Side-chain changes in a minibinder against H/ACA ribonucleoprotein complex subunit 2

The target was H/ACA ribonucleoprotein complex subunit 2 from Mesangiospermae.

Target sequence: MGSDSEGEKSVQKEREKKKMLALSPIAKPLAGKKLSKKTLKLVRRAAENKCIKRGVKEVVKSIRRGQKGVCVIAGNISPIDVIAHVPVLCEEAEIPYVYVLSKEDLATAAVTKRPTCCVLVMTKPSKGELEQGVQEKLKSEFDQVASEITELFQSFDWV

Starting binder sequence: GEAEIRREVFGLAQTMMLGLEKIQKPSESPASKNRIAKPIILVAKHAHKITGNQKIKSYSRQIIDLMEAVMRGENIAENTEKAKELLRRIFGEL

All structures and outcomes here reflect computed predictions of the interface, and none was measured in a laboratory.

The first variant carried E8Q and L42E. The binder's Glu8, in helix 1, had rested on target Pro79, and its Leu42, in helix 2, on target Lys28 and Trp158. Predicted affinity fell sharply. Gln8 still touched Pro79, while Glu42 exchanged Trp158 for target Ile26 and formed a salt bridge with Lys28. That bridge may not have repaid the cost of placing a charge in largely nonpolar surroundings.

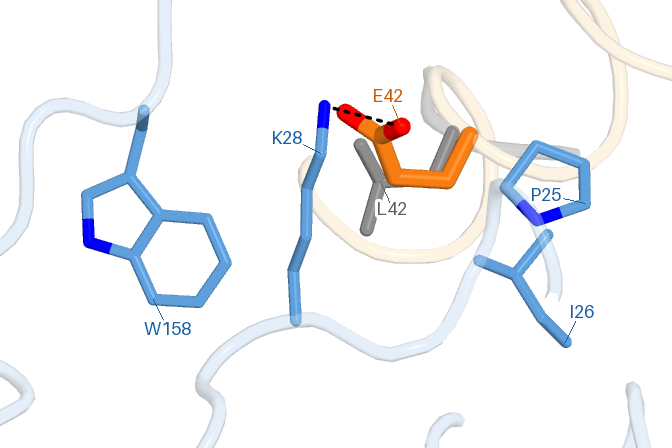
L42E beside target Pro25, Ile26, Lys28 and Trp158, with the old side chain gray, the new one orange and target residues blue. Throughout, dashed lines are the polar contacts of just the one model drawn; the text counts only contacts that most of the models share.

L12H and E68N were also made on the starting design, where binder Leu12, in helix 1, met target Ile80, and Glu68, in helix 3, met target Val159. The pair was predicted to destabilize the complex greatly. His12 touched target Ile80 and Asp81, Asn68 only grazed Val159, and binder Arg35 lost its hydrogen bond to the backbone of target Glu91. Polar histidine was plausibly a poorer partner than leucine for Ile80.

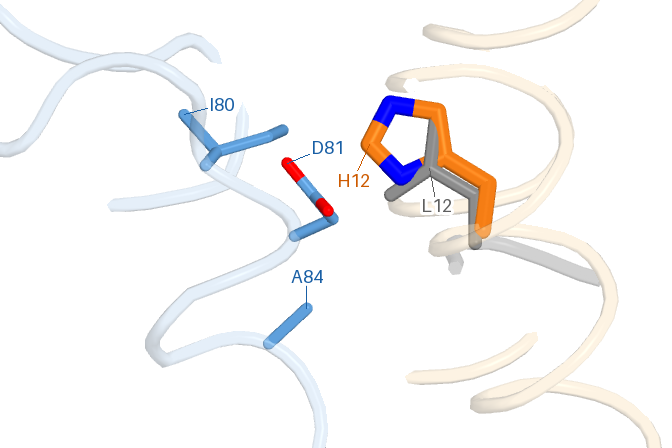
L12H with target Ile80, Asp81 and Ala84.

Next came E8Y, K22R and E68L. Binder Lys22, in helix 1, had formed a salt bridge with target Glu92, while Glu8 and Glu68 touched target Pro79 and Val159, respectively. A large drop in predicted affinity followed. The binder could not be placed reliably, so no contacts were available to explain it.

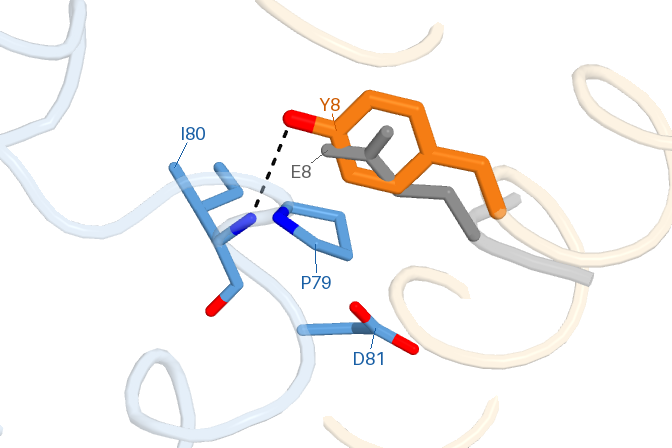
E8Y with target Pro79, Ile80 and Asp81.

Another variant combined E8R, K22M and K38F, replacing the partners of target Pro79 and Glu92 along with binder Lys38, which lay against target Trp158 from helix 2. Predicted affinity fell steeply. Arg8 formed a salt bridge with target Asp81, Met22 touched target Glu91 and Glu92, and Phe38 met target Ile26, Lys28 and Trp158. The binder shifted, however, and its Leu12 left target Ile80. Losing that contact and the Lys22 salt bridge may have outweighed the gains.

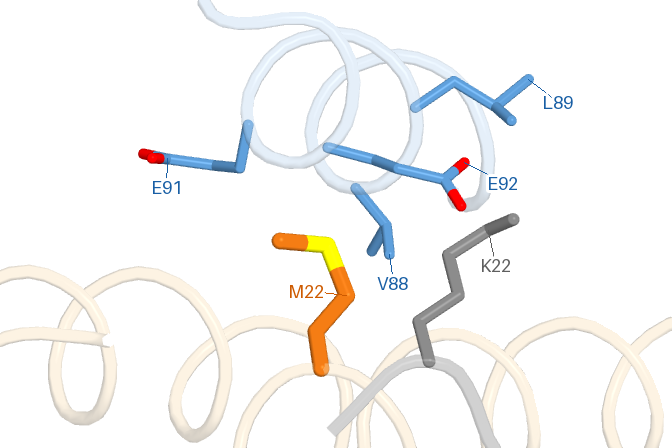
K22M with target Val88, Leu89, Glu91 and Glu92.

K38F was then paired with R35H. Binder Lys38 had touched target Trp158, and Arg35, a turn away in helix 2, had formed salt bridges with target Glu91 and Glu94 and a hydrogen bond to the Glu91 backbone. Predicted affinity rose, and this became the best design so far, with both mutations carried forward. His35 hydrogen-bonded to Glu91 and lay against target Phe153 and Trp158, while Phe38 met target Lys28, Phe156 and Trp158. Binder Leu42 gave up its contact with Trp158. The two rings probably suited the aromatic cluster near the target's C terminus, although neither mutation was tested alone.

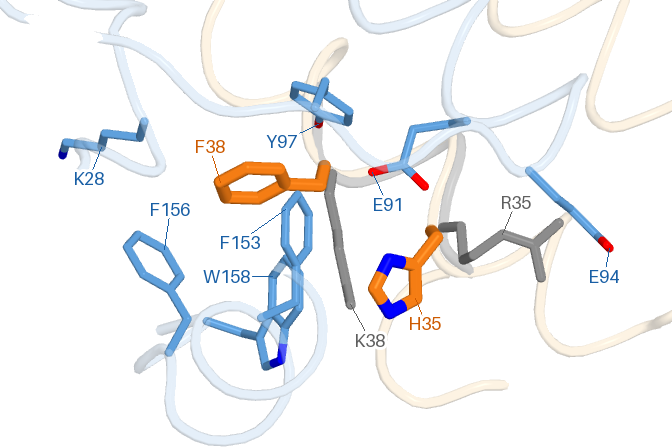
R35H and K38F with target Lys28, Glu91, Glu94, Phe153, Phe156 and Trp158.

On that background, L12P, P39D and L42E were introduced. Binder Leu12 had touched target Ile80 and Asp81; Pro39, in helix 2, target Pro87, Val88 and Glu91; and Leu42, target Ile26 and Lys28. The mutations were predicted to destabilize the complex severely, and no dependable bound arrangement emerged. Proline could have disrupted helix 1, and the new carboxylates would have faced largely nonpolar surface, with Asp39 also near the acidic Glu91.

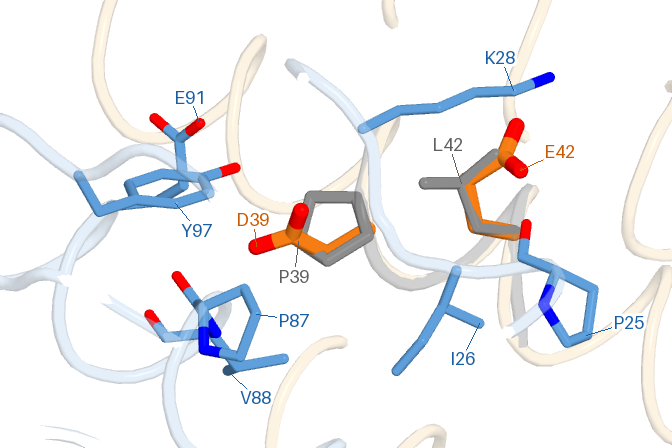
P39D and L42E, laid onto the earlier design's pose, with target Ile26, Lys28, Pro87, Val88 and Glu91.

G11L, S32K and L42Y enlarged three binder residues. Gly11, in helix 1, had only brushed target Asp81, as Ser32, in helix 2, had target Glu91 and Glu94, whereas Leu42 sat against target Ile26 and Lys28. Predicted affinity fell far below that of the best design so far. Leu11 found no consistent partner, Lys32 formed a salt bridge with Glu91, and Tyr42 met target Pro25, Ile26 and Ile80. The binder moved, and helix 1 lost contacts with target Pro79, Ile80 and Ala84, suggesting that the added bulk did not fit the earlier arrangement.

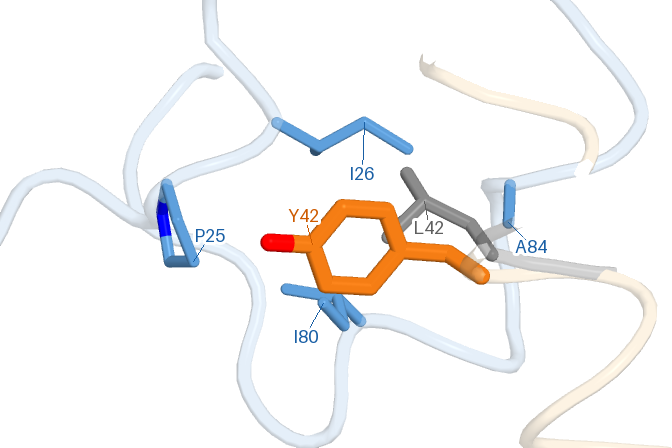
L42Y, with the old binder laid onto the new pose, beside target Pro25, Ile26, Ile80 and Ala84.

H35E and M71S changed two neighbors of target Trp158: binder His35, which also touched target Glu91 and Phe153, and Met71 in helix 3. The result was a large fall in predicted affinity, with the binder's position left uncertain. Glu35 may have repelled Glu91, and serine would have offered the tryptophan little surface.

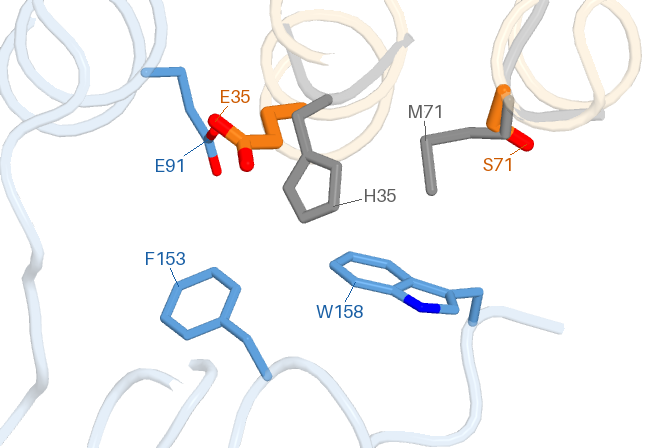
H35E and M71S, laid onto the earlier design's pose, with target Glu91, Phe153 and Trp158.

The next variant carried E8R, K22A and F38A. Binder Glu8 had touched target Pro79 near the like-charged Asp81, Lys22 had paired with target Glu92, and Phe38 had met target Lys28, Phe156 and Trp158. Together the mutations were predicted to destabilize the complex strongly. Arg8 gained a salt bridge with Asp81, but Ala22 touched Glu92 without one, and Ala38 kept only Trp158. The new charge pair apparently could not compensate for the two shortened side chains.

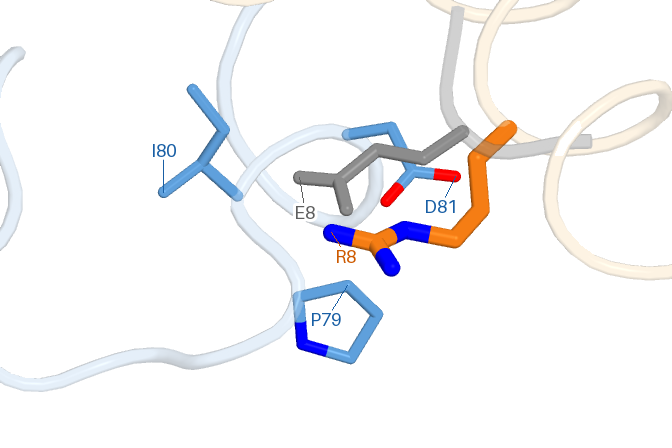
E8R with target Pro79, Ile80 and Asp81.

L12Q and K25E replaced binder Leu12, which rested on target Ile80 and Asp81, and the loop residue Lys25, which formed a salt bridge with target Glu92. Predicted affinity dropped a long way, and the modelled complex was too uncertain to read contacts from. Glutamine probably matched Ile80 poorly, and the charge reversal could have turned attraction to Glu92 into repulsion.

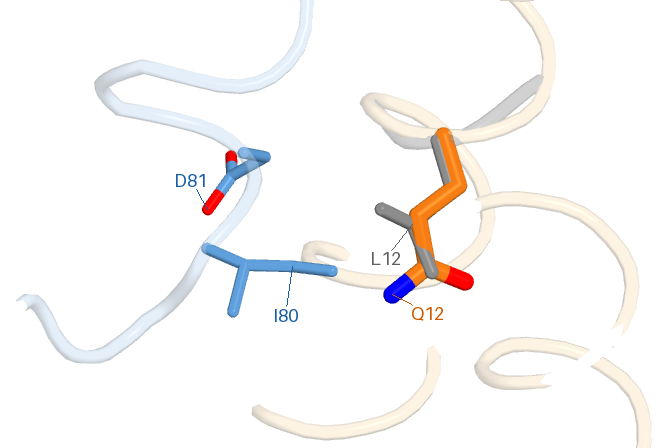
L12Q, laid onto the earlier design's pose, with target Ile80 and Asp81.

L18Q, I36M and F38V were tried together. Binder Leu18, in helix 1, had leaned on target Val88; Ile36, in helix 2, on target Glu91 and Glu92; and Phe38 on target Lys28, Phe156 and Trp158. The complex was predicted to be much less stable. Met36 added a contact with Val88, but Gln18 only skimmed target His85 and Val88, Val38 retained just Trp158, and binder Lys25 lost its salt bridge. Reduced nonpolar packing at positions 18 and 38 was a likely cause.

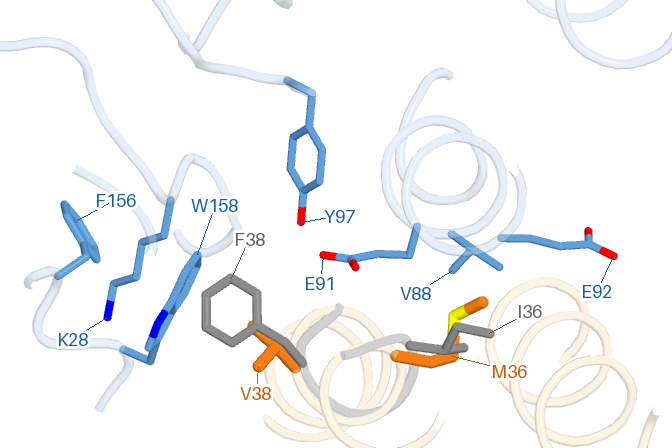
I36M and F38V with target Lys28, Val88, Glu91, Glu92, Phe156 and Trp158.

E28V and M71L altered binder Glu28, a loop residue with no consistent target partner, and Met71, which touched target Trp158. Predicted affinity was essentially unchanged, and neither mutation was kept. Val28 lightly touched target Glu92 and Leu71 held on to Trp158, while binder Ile36 and Pro39 lost their respective contacts with target Glu92 and Glu91. Leucine seemed an adequate nonpolar substitute for methionine here.

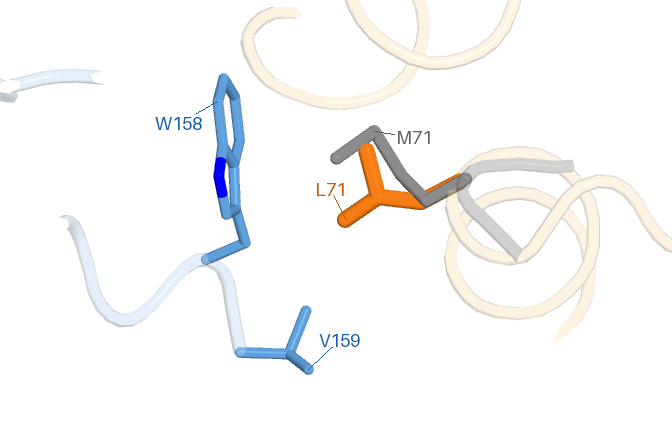
M71L with target Trp158 and Val159.

G11R and T15N both lay in helix 1, where binder Gly11 had scarcely reached target Asp81 and Thr15 had sat against target Ala84 and His85. Predicted affinity fell heavily, and the binder had no well-defined placement. This stretch of helix may have approached the target too closely to accommodate arginine, and asparagine lacked threonine's methyl group for packing.

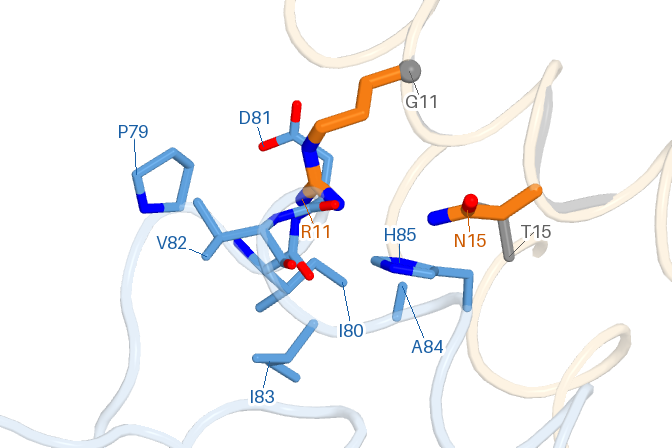
T15N and G11R, laid onto the earlier design's pose, with target Pro79 through His85.

E8M, T15W and H35W followed. Binder Glu8 had touched target Pro79; Thr15, target Ala84 and His85; and His35, target Glu91, Phe153 and Trp158. These mutations were predicted to destabilize the complex greatly. No trustworthy binding geometry was found, so crowding by the two large indole rings remained only a possible explanation.

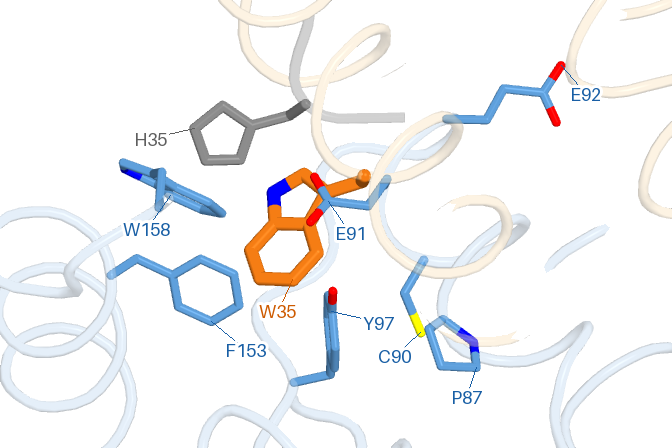
H35W, laid onto the earlier design's pose, with target Pro87, Glu91, Tyr97, Phe153 and Trp158.

Another variant combined H35R, P39I and R89K. Binder His35 had hydrogen-bonded to target Glu91 and touched target Phe153 and Trp158, Pro39 had rested on target Pro87, Val88 and Glu91, and Arg89, in helix 4, had no regular contact with the target. Predicted affinity rose sharply, and all three mutations were kept. Arg35 formed a salt bridge with Glu91 while retaining both aromatic contacts, which it had lacked in the starting design. Ile39 covered Pro87 and Val88, and Lys89 remained without a partner. Elsewhere, binder Leu18 reached target Leu89 and binder Ser32 hydrogen-bonded to Glu91, although Ile36 lost target Glu92. Isoleucine may have made helix 2 more regular and fitted the nonpolar patch better, while arginine added charge attraction, but their contributions could not be separated.

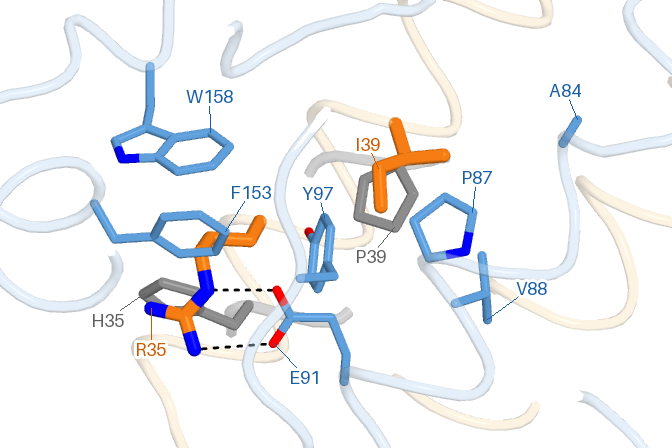
P39I and H35R with target Pro87, Val88, Glu91, Phe153 and Trp158.

This variant was the best overall, with a confidently modelled interface and predicted affinity far above that of the start. Because position 35 had returned to arginine, the net mutations were K38F, P39I and R89K.

Final binder sequence: GEAEIRREVFGLAQTMMLGLEKIQKPSESPASKNRIAFIIILVAKHAHKITGNQKIKSYSRQIIDLMEAVMRGENIAENTEKAKELLRKIFGEL

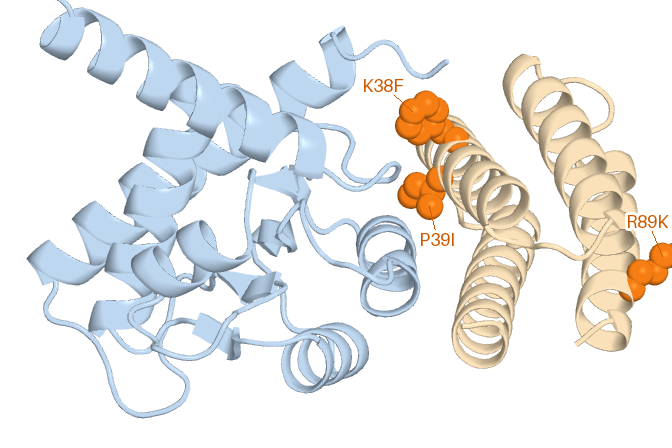
The whole final complex, with the target pale blue, the binder pale orange and side chains that differ from the start as orange spheres.

The predictions favored a binder that met this target with nonpolar side chains along two helices. In helix 1, Leu12 covered target Ile80, Leu18 covered target Val88 and Leu89, and the compact Thr15 fitted against target Ala84 and His85. In helix 2, the preferred combination placed an aromatic ring at position 38 against target Phe156 and Trp158, isoleucine at 39 against target Pro87 and Val88, and leucine at 42 against target Ile26 and Lys28. Binder His46, never varied, touched target Pro25 and Ile80, and either methionine or leucine served at 71. Positive charge was favored opposite the target's acidic residues, with binder Lys22 and Lys25 facing Glu92 and Arg35 facing Glu91.

The predictions disfavored variants with acidic residues at binder positions 25, 35, 39 or 42, polar residues at 12 or 18, proline at 12, uncharged residues at 22, small ones at 38, or added bulk at 11, 15 or 42. No variant that replaced Glu8 improved predicted affinity, even with a salt bridge to target Asp81. Since every variant carried several mutations, these preferences for individual positions remained inferences.